# Fitting a helical minibinder to a thioesterase

This site on a thioesterase from Alphaproteobacteria posed a mixed chemical problem. Nonpolar side chains on its strands lay beside arginines, lysines and polar loops, so a binder had to cover greasy surface while accommodating charges and hydrogen-bonding groups.

Target sequence: MKDLTRRATFELFTPVTVRFCDTDKLGHVNNVSIASYIEAGRCDLYYKLMQQAQTDARIDVVMARAAIDFRREIFYPGTVEVGSRFIKLGNRSITTGYGVFVDDACVATAECVNVFFDMETRKSVAPDGKLRELLEAAVAR

Starting minibinder, 94 residues: QEFKFAIKKPKSYLEVFEILDDYYEIFRQLLEKEGNLEGAEQVLAQAEKLYNEWKKKFEKSKSKSDEDAEFLENAKQSVRDIRKKLAKYLAANQ

The predicted pose of the binder on its target:
């Protein structure tokens, strides 16, 4: 199992600026905002994958489940870095993992289960060809 | 000696789909990388057993949601994918 609390687990990092509106009355970034930072990393990860695969835009992913661990408080002002990677490839699904860092400190982690979806048929699809090869390589790293 | 893999006990139709979708990769590795046909067949048997158990549970449920039905259908497709790959392997290897 990959240790999502370590920067070394990730190659892709997505910077996100903490906004004042992300905080609660105590000056701490709220949990909904942390989830939005993780989603920024998730989008960045999939966008880069789809560019590499040069696939038909008909295949997309739908988040089926997300689990987030909140480890340390995050404060305004600041910047977080969201590390993201592919963790496990199923036939019709992909699990992705995330670490949220302030400098070297891990402040949150997440795992997401995503189902590959054919937008035309509106059914799950097993990716094949170059897309599957890229996913297999990415999980193996 | 018989291969072993972790048998998970799902708590939802989403988890049934997840488990069966993972079984495809286990099946593929056993068959294509290890040449372990007996192990691959046991994975298929377990996949069919799990799907059939939850299909029966769904058929008997008084409260059927569209989301549960969709995950059950996705789980069904995962089992069919395993069956198709086994059939192709057997045809290619006589």
């Amino acid at each position: 199992m990959k240790d999502l609390t370590r920067r070394a687990t990730f190659e892709l990092f997505t910077p996100v600026t903490v906004r004042f509106c992300d905080t609660d009355k105590l000056g701490h970034v709220n949990n909904v905002s942390i989830a939005s930072y993780i989603e920024a990393g998730r989008c960045d990860l999939y966008y880069k994958l789809m560019q590499q695969a040069q696939t038909d835009a008909r295949i997309d992913v739908v988040m089926a489940r997300a689990a987030i661990d909140f480890r340390r408080e995050i404060f305004y002002p600041g910047t977080v870095e969201v590390g993201s990677r592919f963790i496990k490839l199923g036939n019709r699904s992909i699990t992705t993992g995330y670490g949220v860092f302030v400098d070297d400190a891990c402040v949150a982690t997440a795992e997401c289960v995503n189902v590959f979806f054919d937008m035309e048929t509106r059914k799950s699809v097993a990716p094949d060809g170059k897309l599957r090869e890229l996913l297999e390589a990415a999980v193996a790293r | 000696q018989e291969f072993k893999f972790a048998i998970k006990k799902p708590k939802s139709y989403l988890e049934v789909f997840e488990i069966l979708d993972d079984y495809y990769e286990i099946f593929r590795q056993l068959l294509e990388k290890e040449g372990n046909l007996e192990g691959a067949e046991q994975v298929l048997a377990q996949a069919e057993k799990l799907y059939n158990e939850w299909k029966k549970k769904f058929e008997k449920s008084k409260s059927k949601s569209d989301e549960d039905a969709e995950f059950l259908e996705n789980a069904k497709q995962s089992v069919r994918d395993i069956r198709k790959k086994l059939a192709k392997y057997l045809a290619a290897n006589q």

The binder met the site with helices 2 and 4. All structures were predicted, and effects on binding were estimated by scoring their interfaces, not measured.

## Round 1: E18Y

On binder helix 2, E18 formed a salt bridge with target R65 and rested against target V113. With E18Y, the design was inferior by the score, and the start remained the running best. The variant could not be placed reliably, perhaps because a rigid ring fitted poorly where a flexible chain had lain.

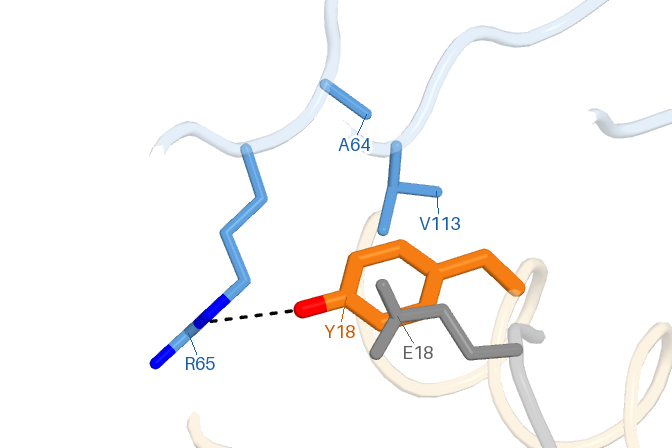
E18Y near target A64, R65 and V113, with the old side chain gray, the new one orange and target residues blue. These views use one predicted model apiece and draw its polar contacts as dashes; only those that persist from model to model count as bonds in the text.

## Round 2: L14V

L14V shortened a helix 2 leucine that lay against target A64 and R65. The score was essentially unchanged, and leucine stayed. Valine reached only target R65, suggesting that the second contact contributed little.

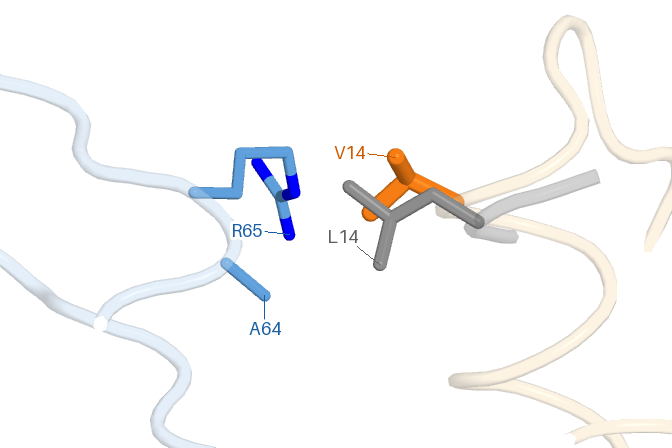
L14V beside target A64 and R65.

## Round 3: E25M, E41R and E73D

Three glutamates changed together. E25 on helix 2 grazed target L89 and R132, while E41 on helix 3 and E73 on helix 4 had no lasting target contact. The combination was superior by the score and became the running best.

M25 settled against target G90, while R41 and D73 found no steady partner. Binder R28 also came near target R132, a pairing of like charges. Methionine's packing may have helped, but no change was tested alone.

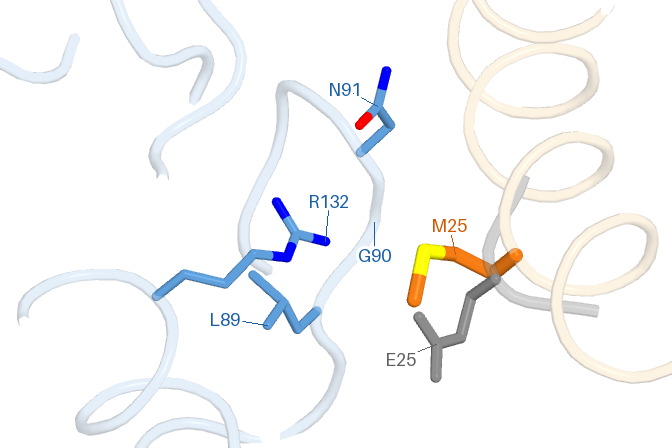
E25M with target L89, G90, N91 and R132.

## Round 4: F17T, D22W and N74L

On helix 2, F17 lay against target R92, S93 and V115, and D22 formed a salt bridge with target K88. On helix 4, N74 hydrogen-bonded to target S124. Changing all three gave a design far inferior by the score, which was discarded. No dependable pose emerged. Lost aromatic packing and a lost charge pair were plausible causes, but could not be separated.

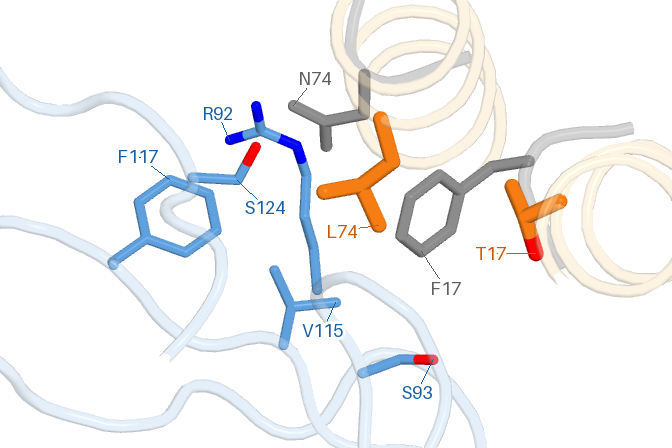
N74L and F17T with target R92, S93, V115, F117 and S124.

## Round 5: S78H

S78H enlarged a helix 4 serine that only brushed target R92. The result was inferior by the score, so serine remained. Histidine hydrogen-bonded to target N91 and pressed against it and target R92. However, binder D21 lost its packing against target R92 and its bond to the backbone of target S93. The new contacts apparently did not repay that disturbance.

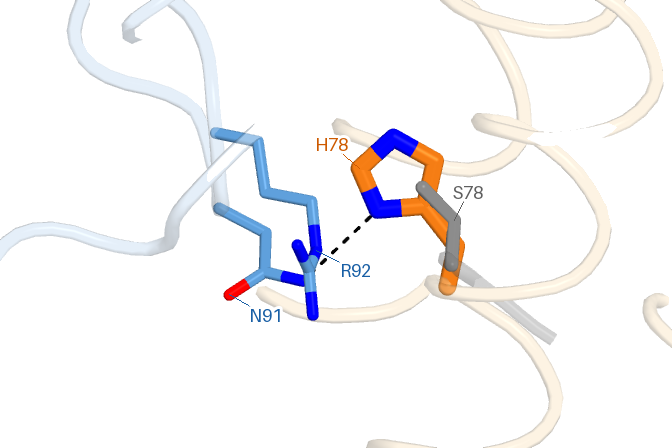
S78H beside target N91 and R92.

## Round 6: E18M

E18M removed the charge from the residue touching target R65 and V113. The variant scored about level with the running best and was not adopted. Methionine gave up the salt bridge but still touched target V113, implying that a flexible, neutral chain could serve here.

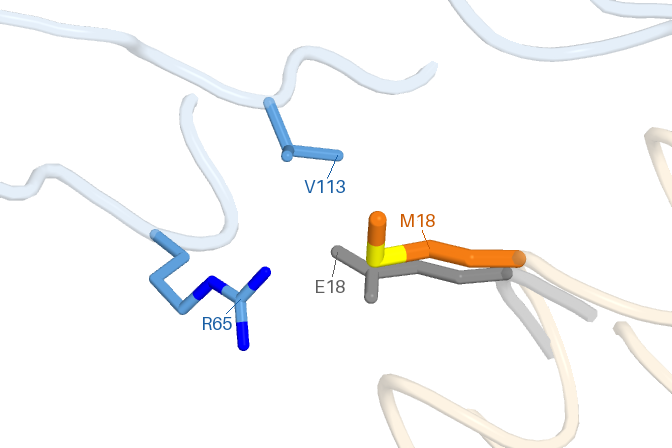
E18M beside target R65 and V113.

## Round 7: L14T

L14T put a small polar residue in place of the leucine covering target A64 and R65. The score hardly moved, and L14 was retained. Threonine touched only target A64, so, taken with valine, neither contact seemed individually essential.

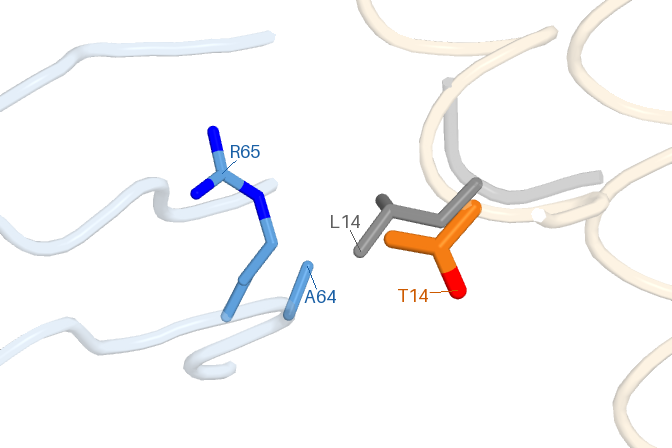
L14T with target A64 and R65.

## Round 8: Y24T

Y24T removed a helix 2 ring that leaned on target N91. The two designs were comparable by the score, and tyrosine stayed. Threonine still reached target N91, although binder D81 lost its hydrogen bond to that residue. The ring appeared dispensable.

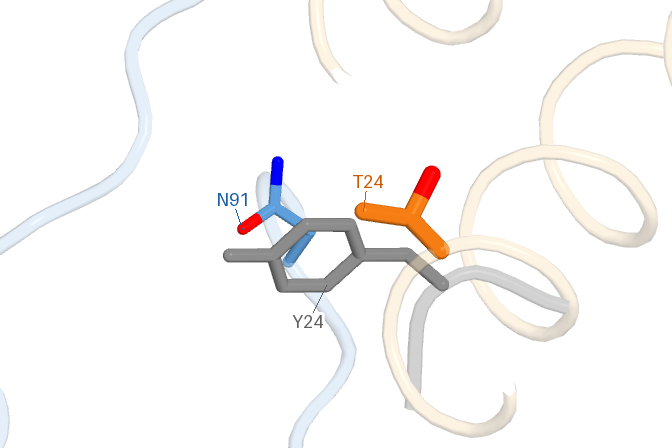
Y24T beside target N91.

## Round 9: E18G

E18G deleted the side chain spanning target R65 and V113. This proved inferior by the score and was dropped. Glycine held no stable target contact. Since methionine had been tolerated, lost packing or a less stable helix was a likelier cause than lost charge alone.

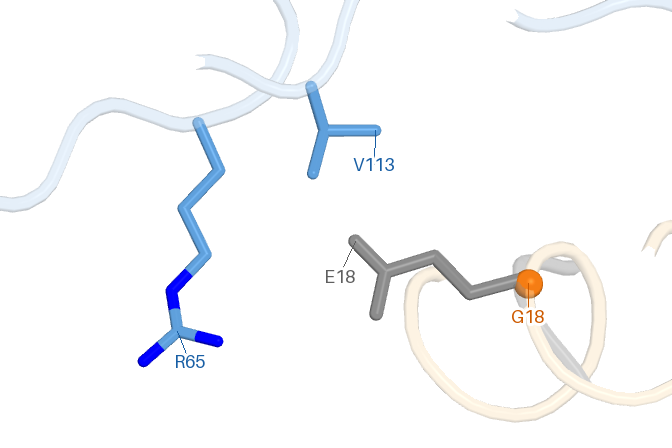
E18G with target R65 and V113.

## Round 10: F17Y

F17Y added a hydroxyl to the ring lying against target R92, S93 and V115. By the score, the variant was far inferior, and phenylalanine was kept. The prediction gave no trustworthy placement. The ring may have occupied a snug space with neither room nor a bonding partner for a hydroxyl.

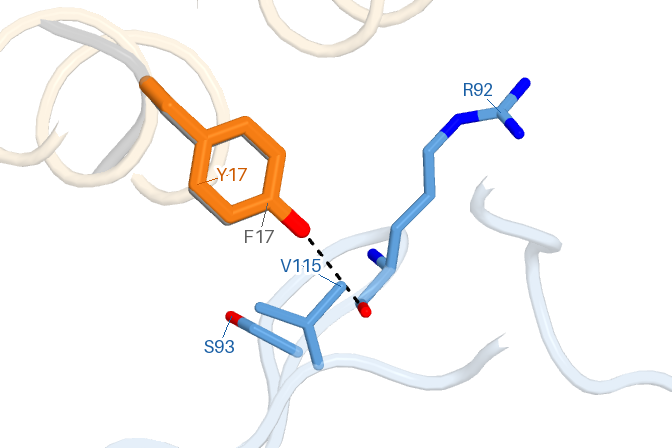
F17Y among target R92, S93 and V115.

## Round 11: Q77G

Q77G removed a helix 4 side chain that by then only skimmed target R92. Superior by the score, this design became the running best. The G77 backbone hydrogen-bonded to target R92, binder S78 bonded to target N91, and binder N74 packed against target S124. Less bulk probably let the helix sit closer, even though binder R80 now neared the like charge of target R92.

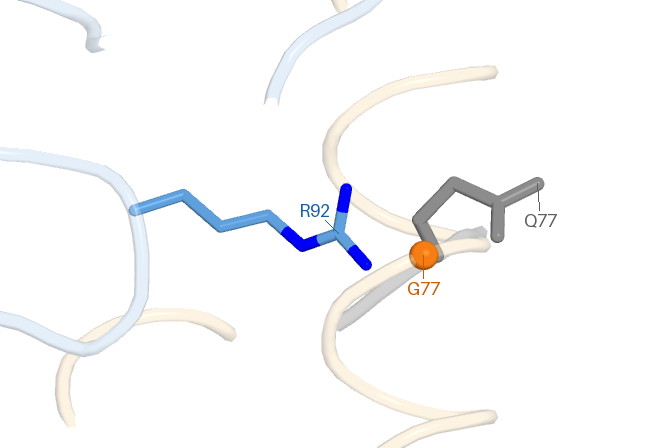
Q77G beside target R92.

## Round 12: L14Y

L14Y introduced an aromatic ring where leucine met target A64 and R65. It scored roughly the same and was not carried forward. Tyrosine lay against target R65, and binder E18 lost its salt bridge to that arginine. Binder F17 lost contact with target R92, while binder D21 traded a bond to the backbone of target S93 for another to target N91. These shifts may have been minor or offsetting.

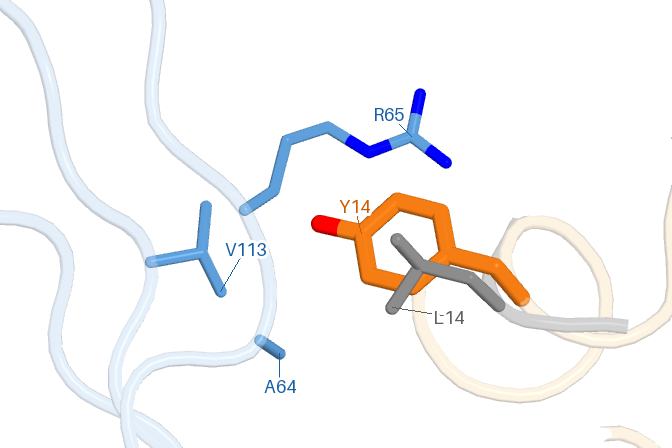
L14Y with target A64, R65 and V113.

## Round 13: N74G

N74G removed the helix 4 asparagine that both hydrogen-bonded to and packed against target S124. The change was superior by the score and joined the running best. Glycine only grazed target R92 and S124, while binder D21 gained a backbone-to-backbone hydrogen bond with target N91. The binder may have seated more easily, though the local contacts did not explain the gain.

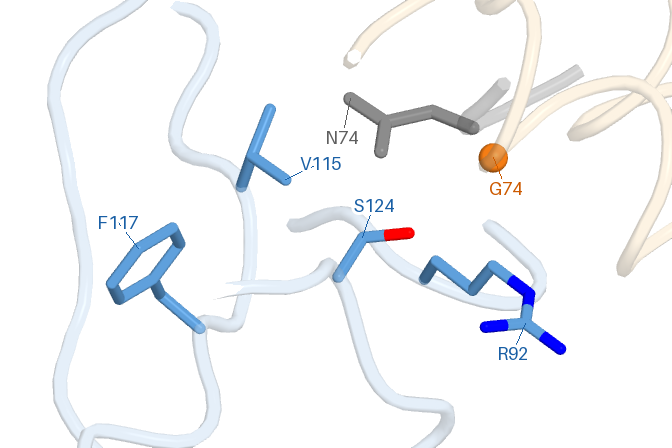
N74G with target R92, V115, F117 and S124.

## Round 14: E70F

E70F replaced a helix 4 glutamate that scarcely reached target R122. The variant came out superior by the score and took over as the running best. Phenylalanine packed against target V115, F117, K123 and S124. Binder D73 switched from a salt bridge with target K123 to packing against it, and binder D21 lost its bond to the backbone of target S93. Covering the nonpolar patch likely outweighed those polar losses.

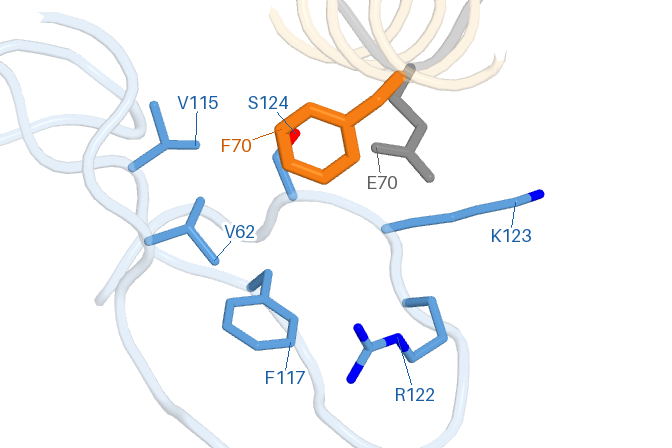
E70F among target V62, V115, F117, R122, K123 and S124.

## Round 15: D73N

D73N neutralized the helix 4 aspartate resting against target K123. The score showed no real difference, and aspartate remained. Asparagine made only glancing contact with that lysine, suggesting that neither charge nor packing mattered much here.

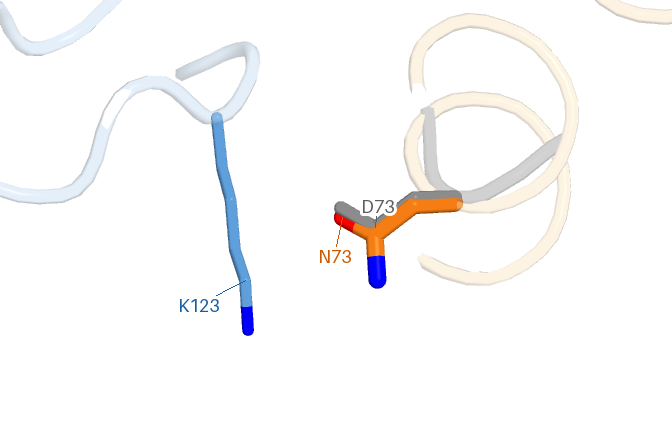
D73N beside target K123.

## Round 16: L14F, D21L and D73A

L14 touched target A64 and R65, and D73 touched target K123. On helix 2, D21 nestled against target G90, N91 and R92, hydrogen-bonding to the backbone of the latter two and to target S93. The triple change was far inferior by the score and was rejected.

No reliable complex was predicted. Positions 14 and 73 had tolerated other changes, so suspicion fell on D21L, whose side chain could not accept hydrogen bonds. It was never tested alone.

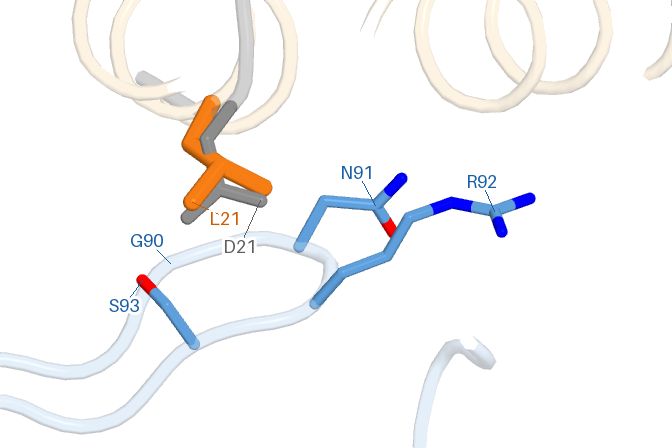
D21L, with the variant laid onto the earlier design's pose, beside target G90, N91, R92 and S93.

## The final design and what the target favored

The overall best came from round 14 and carried E25M, E41R, E70F, E73D, N74G and Q77G. It was far superior to the start by the score, with a confidently predicted interface.

Final sequence: QEFKFAIKKPKSYLEVFEILDDYYMIFRQLLEKEGNLEGARQVLAQAEKLYNEWKKKFEKSKSKSDEDAFFLDGAKGSVRDIRKKLAKYLAANQ

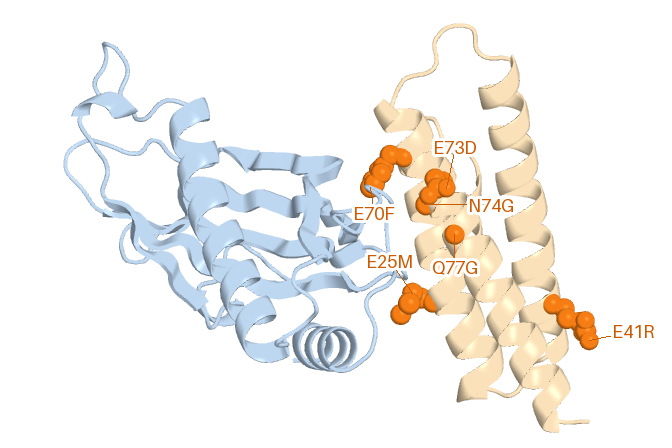
The whole final complex, with the target pale blue, the binder pale orange and side chains that differ from the start as orange spheres.

The predictions favored phenylalanine at binder positions 17 and 70, both meeting target V115, alongside an aspartate at 21 hydrogen-bonded to the target's N91–S93 stretch. Binder D22 and D81 paired with target K88 and R92, respectively, though their individual worth went untested. Methionine at 25 covered target L89 and G90.

Binder position 18 suited a long, flexible side chain, either glutamate or methionine. Along helix 4, the predictions favored small residues facing the target loops: glycine at 74 and 77, and serine over histidine at 78. Positions 14, 24 and 73 tolerated the single changes tried.

The choices to avoid, for predicted binding, were tyrosine at 17, tyrosine or glycine at 18, histidine at 78 and, less certainly, a nonpolar replacement for D21.